# Side-chain swaps in a nanobody against a bacterial serine/threonine dehydratase

The target is a bacterial serine/threonine dehydratase: MVTHSSGNHGQALAYAARAAGAPCTVVIPEGAPAIKIDQVRALGATVVIVPPAERLTEARRIAEAAGLTLIPPFDDRSIIAGQGTVGLEIVEQAPDVDVVLVPVGGGGLASGTAAAVKALAPHVAVIGVEPEYAADARDSLAAGEVVVWDLADTYRTSADGLRTNLSELTLAHLGRYLDGIVTVTEDEIRAANARLVRDARLVVEPSGAVTTAARMFRAGELPGGRTVAVVSGGNIDPALLATLATL

The starting nanobody, numbered sequentially like the target, is: QVQLQESGGGLVQAGDSLRLSCTTSGSISRIKTMGWFRQAPGEEREFGASIYKDDSIFYADSVKGRFTISRDNAKNTVYLQMNSLKAEDTAVYYCAAANFAILRREEFYSYWGQGTQVTVSS

All structures and binding outcomes here are computed predictions, and none has been measured.

1. The first mutant is I57T/A101I. In the starting nanobody, I57 of CDR2 grazes target A142, and A101 of CDR3 forms a backbone-to-backbone hydrogen bond with target E221. Expected binding is about the same, so the starting design remains the template, the best design so far. I101 keeps the bond, which needs no particular side chain, and adds contact with target V182 and E221. T57 stays marginal.

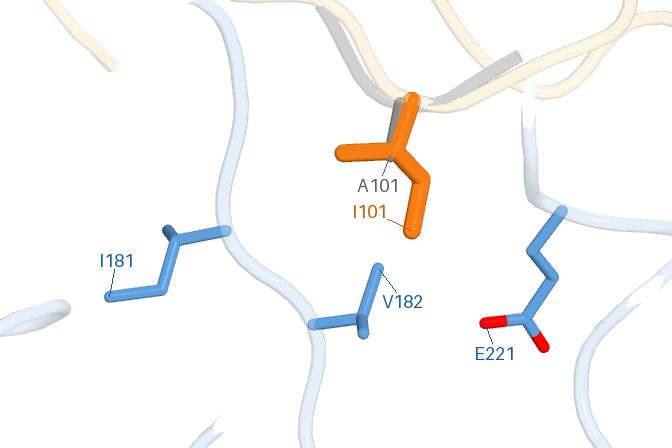
A101I beside target I181, V182 and E221, with the old side chain gray, the new one orange and target residues blue. Here and below, any dashes link polar atoms that lie close in one sampled model; the text counts only contacts that most of the models share.

2. In F100Y/R105N, both swaps fall in CDR3. F100 rests against target L222 and P223, while R105 forms a salt bridge with target D179 and a hydrogen bond to the P122 backbone. The mutant is expected to be a comparable binder, and the template stays. Y100 keeps the ring contacts and also reaches E221. N105 hydrogen-bonds to D179, suggesting that a neutral polar group can replace the charge.

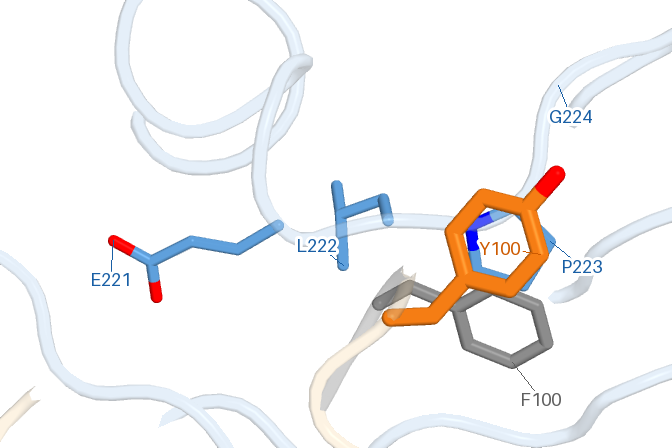
F100Y with target E221, L222, P223 and G224.

3. I57L/F100G alters the residue skimming target A142 and the ring lying against target L222 and P223. A much weaker binder is expected, and the model cannot place it reliably. Glycine removes the nonpolar ring and loosens the backbone, a likelier cause than the conservative swap at peripheral position 57.

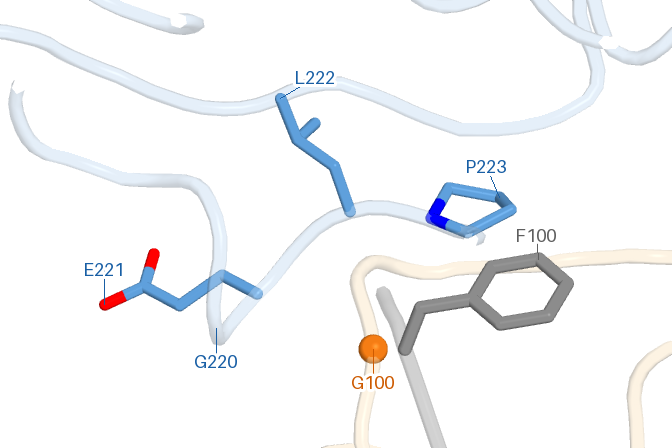
F100G with target G220, E221, L222 and P223.

4. S56Y/R105L changes a CDR2 serine at the edge of target R138 and the arginine paired with target D179. This mutant is expected to bind far more weakly, and its position on the target is uncertain. Leucine offers the D179 carboxylate neither charge nor hydrogen bond, which may explain the loss, although the bulkier Y56 could contribute.

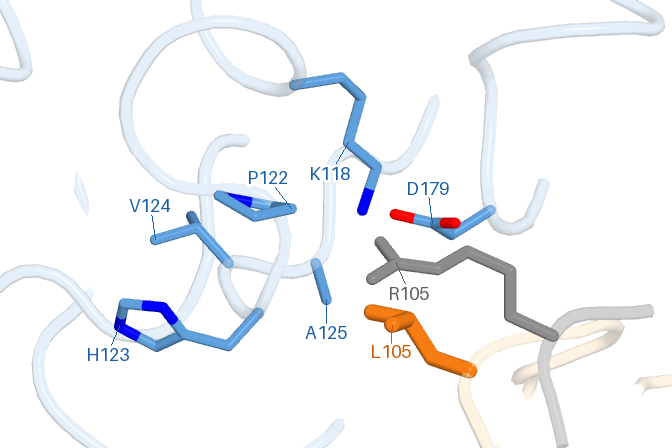
R105L with target K118, P122, H123, V124, A125 and D179.

5. Y52L/F100H/R104Y replaces the ring over target L222 and P223, along with Y52 and R104, which hydrogen-bond to the target backbone at I181 and G175, respectively. The expectation is a far weaker binder, with no dependable model of the complex. L52 cannot form a side-chain hydrogen bond, H100 is more polar than phenylalanine, and Y104 lacks arginine's flexible reach. Any of these could be responsible.

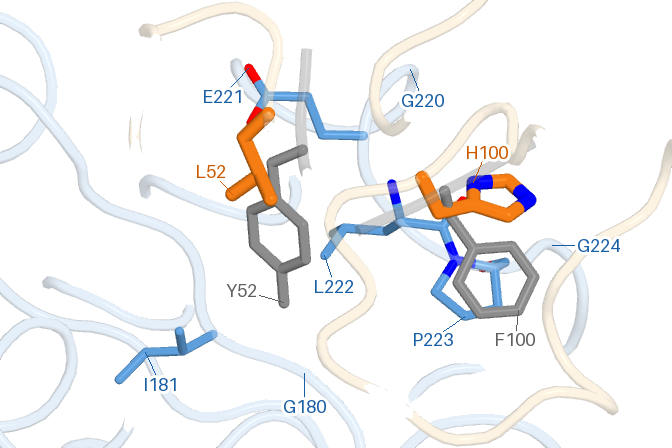
F100H and Y52L with target G180, I181, E221, L222 and P223.

6. L103V/F108L shrinks two CDR3 residues. L103 lies against target D179 and G180, its backbone bonded to that of D179, and F108 covers target A125 and D179. The mutant is expected to be a weaker binder, and its placement is unresolved. Both side chains remain hydrophobic, so the fit probably depends on size and shape too.

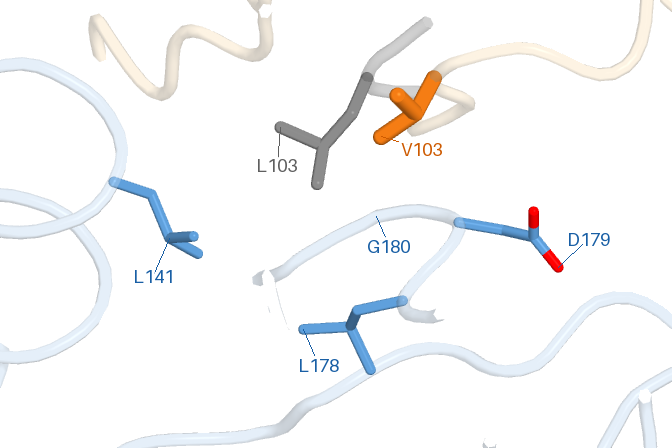
L103V with target L141, L178, D179 and G180.

7. Y52W/F108A exchanges the tyrosine bonded to the target I181 backbone and the ring covering target A125 and D179. Expected binding falls sharply, and no trustworthy arrangement emerges. Tryptophan lacks the hydroxyl and needs more room, while alanine offers little surface to bury. Their effects cannot be separated.

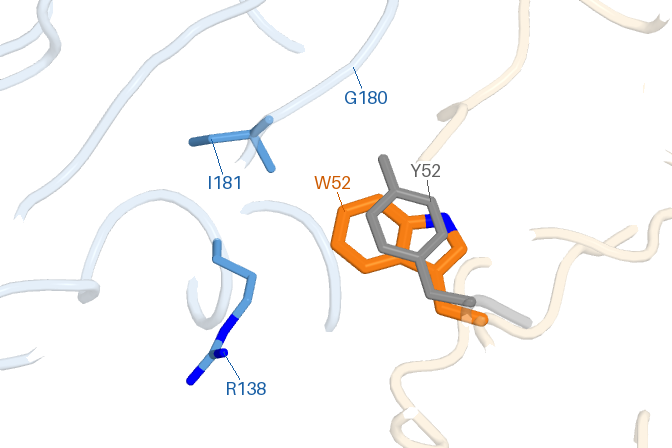
Y52W with target R138, G180 and I181.

8. S56F/R105N revisits the serine near target R138 and the arginine bridging to target D179. The mutant is expected to be a stronger binder and becomes the template. F56 settles against target R138, A142 and I181, and N105 hydrogen-bonds to D179. Binder Y52 and K53 now engage target E221 through a hydrogen bond and a salt bridge, respectively. Framework K64 bonds to the target A142 backbone, while binder F58 loses contact with A142. Since R105N brought no gain in mutant 2, the added ring is a plausible cause, though it is never tested alone.

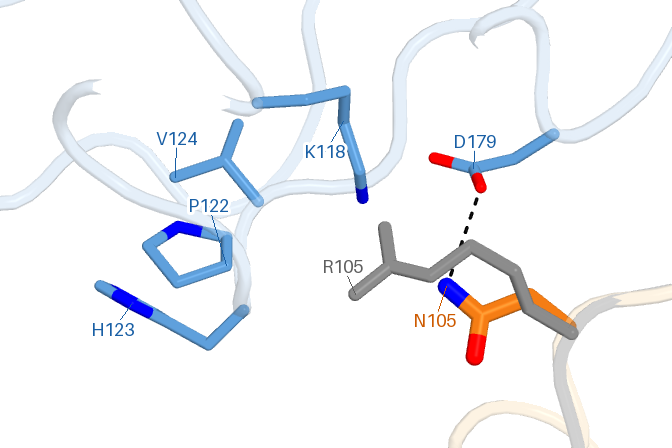
R105N with target K118, P122, H123, V124 and D179.

9. Y52E/F108I acts on the new template, where Y52 bonds to target E221 and F108 covers target A125 and D179. A much weaker binder is expected. E52 and binder D54 form salt bridges with target R138, but the K53 bridge to E221 disappears, as do the F56 contact with target I181 and the R104 bond to target R176. I108 touches target A125 and P223 but not D179. The new charge pairs apparently cannot make up for the disrupted contacts.

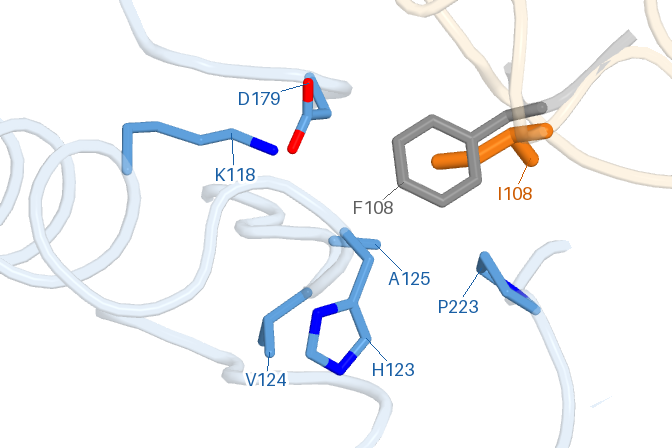
F108I with target H123, V124, A125, D179 and P223.

10. I102Q/L103H concerns adjacent CDR3 residues. I102 lightly brushes target I127, D179, G180 and P223, and L103 lies along D179 and G180. The mutant is expected to be a substantially weaker binder, and its complex cannot be modelled with confidence. Polar groups may pay a cost for shedding water here without finding hydrogen-bond partners.

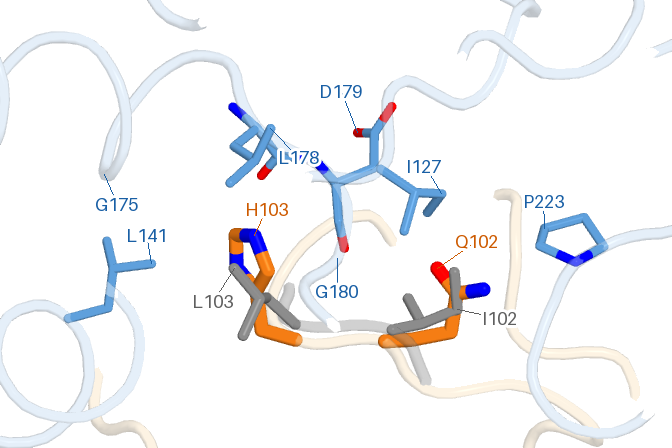
L103H and I102Q laid onto the template's pose, with target I127, L141, D179, G180 and P223.

11. In D55N/F56Y, D55 has no persistent target contact, whereas F56 sits against target R138, A142 and I181. The expected result is a weaker binder. Y56 gains hydrogen bonds to target T183 but leaves A142, and K64 loses its bond to the A142 backbone. N55 only grazes R138. The hydroxyl may draw the ring out of a better position, or removing a negative charge near R138 may be costly.

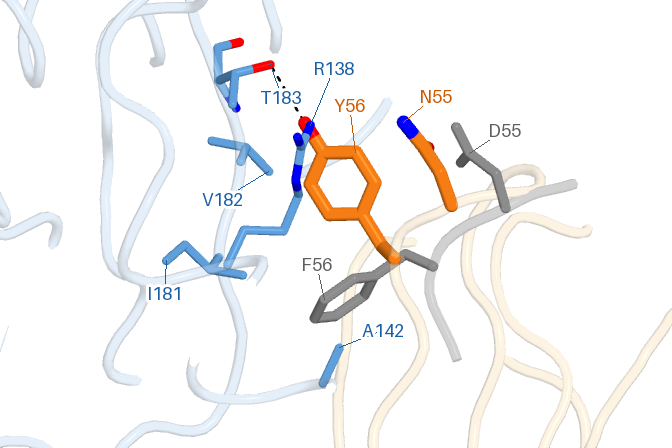
F56Y and D55N with target R138, A142, I181, V182 and T183.

12. F100Y/E107R changes the ring against target E221, L222 and P223 and a CDR3 glutamate that skims target P122 and H123. This mutant is expected to be a stronger binder, and both swaps enter the template. Y100 keeps the same partners, while R107 and binder F108 now rest against H123. Because F100Y made no evident difference in mutant 2, the longer arginine may be the main contributor, but the pairing leaves this unproven.

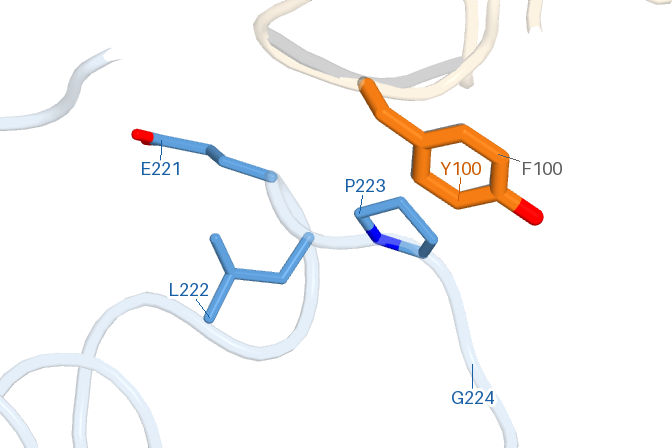
F100Y with target E221, L222, P223 and G224.

13. F58Y/Y109F adds a hydroxyl to the CDR2 ring touching target L141 and removes one from a CDR3 residue with no lasting target contact. Expected binding is essentially unchanged, and the template stands. Y58 retains L141 and bonds to the target G175 backbone, while F109 stays uninvolved. The new bond may merely replace one to water.

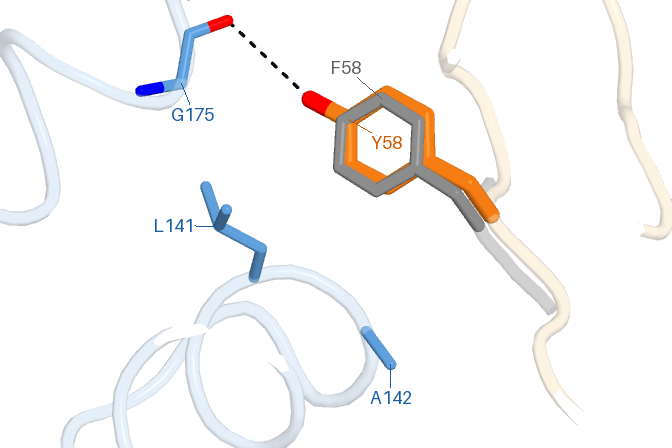
F58Y with target L141, A142 and G175.

14. N99P/R104S/R107G alters three CDR3 residues. N99 grazes target G220, R104 bonds to the backbones of target G175, R176 and L178, and R107 leans on target H123. A weaker binder is expected. Neither S104 nor G107 holds a steady contact, and P99 remains peripheral. The short replacements probably cannot reach the arginines' partners, and proline may also constrain the loop.

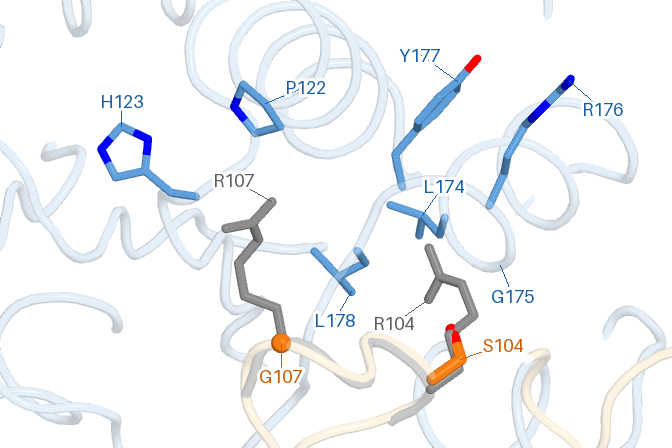
R104S and R107G with target P122, H123, G175, R176 and L178.

15. F58W/Y100F/L103I varies the residues touching target L141, the E221 to P223 stretch, and D179 and G180, respectively. The mutant is expected to bind more weakly. F100 and I103 preserve their predecessors' contacts, but W58 moves from L141 to target A142, and binder F56 loses both A142 and I181. The larger ring may crowd its neighbor, although the other swaps are not ruled out.

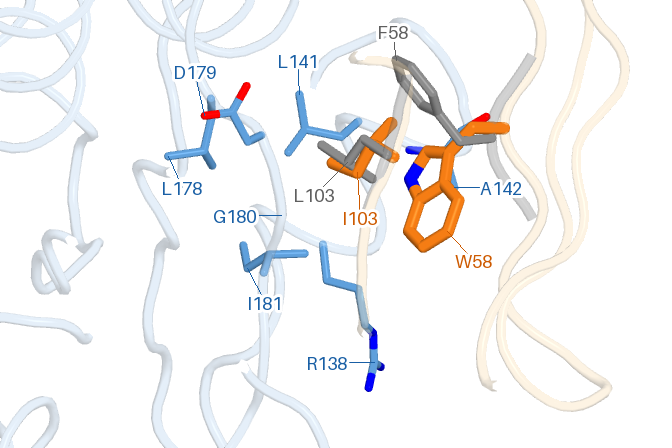
L103I and F58W with target R138, L141, A142, D179, G180 and I181.

16. I102P/L103Y returns to the isoleucine near target I127 and the leucine whose backbone bonds to target D179. Here a far weaker binder is expected, with no reliable placement. Proline could distort the loop beside that bond, and tyrosine may be too large for the leucine's space.

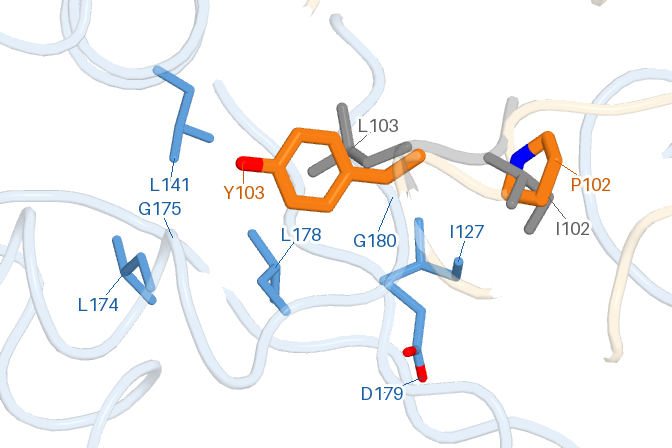
L103Y and I102P laid onto the template's pose, with target I127, L141, L178, D179 and G180.

17. M34V/F58Y/A101I combines swaps at a CDR1 methionine with no steady target contact, the ring against target L141, and the alanine bonded to the target E221 backbone. The mutant is expected to be a stronger binder and becomes the template. Y58 keeps L141, I101 keeps its bond and adds target V182, and V34 stays off the interface. Binder R107 and F108 gain target P122 and V124, respectively, while F56 loses I181. F58Y and A101I each appeared earlier without benefit, so the contacts do not clearly explain the gain. V34 may act indirectly, or the swaps may cooperate.

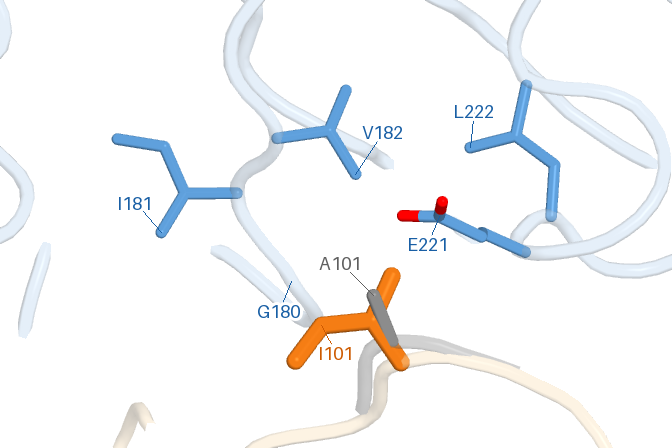
A101I with target G180, I181, V182, E221 and L222.

The best design overall is mutant 17, which carries M34V/S56F/F58Y/F100Y/A101I/R105N/E107R. Its interface is modelled with confidence, and it is expected to be a much stronger binder than the starting nanobody. Its sequence is: QVQLQESGGGLVQAGDSLRLSCTTSGSISRIKTVGWFRQAPGEEREFGASIYKDDFIYYADSVKGRFTISRDNAKNTVYLQMNSLKAEDTAVYYCAAANYIILRNERFYSYWGQGTQVTVSS

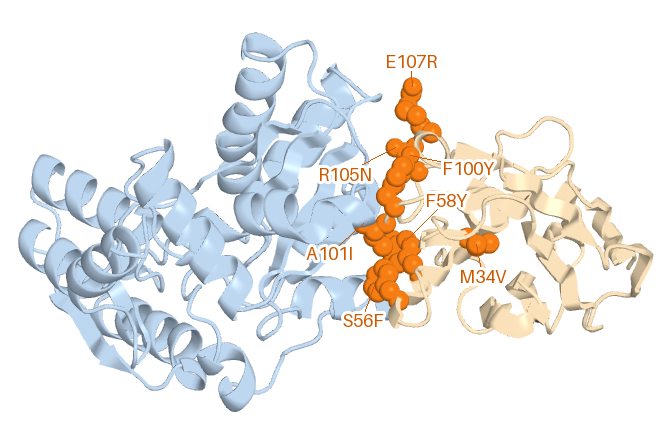
The final complex, with the target pale blue, the binder pale orange and side chains that differ from the start as orange spheres.

Against this target, the predictions favor a CDR3 held by backbone hydrogen bonds from positions 101 and 103 to target E221 and D179. Around these belong phenylalanine or tyrosine at 100 for target L222 and P223, isoleucine at 102, leucine at 103, and phenylalanine at 108 for target H123 to A125. Isoleucine fits at 101, beside target V182. Position 105 suits a hydrogen-bond donor for D179, and arginines at 104 and 107 reach the target's G175 backbone and its P122 and H123, respectively.

In CDR2, the predictions favor Y52 and K53 facing target E221, phenylalanine at 56 against target R138 and A142, and phenylalanine or tyrosine at 58 against target L141. Framework K64 adds bonds to the neighboring target backbone.

They disfavor mutants that replace Y52, shrink the side chains at 100, 104 or 108, put polar groups or proline into the 102 and 103 pair, place leucine at 105, or enlarge 58 to tryptophan. Because every swap was tested alongside others, these preferences are inferences from combinations.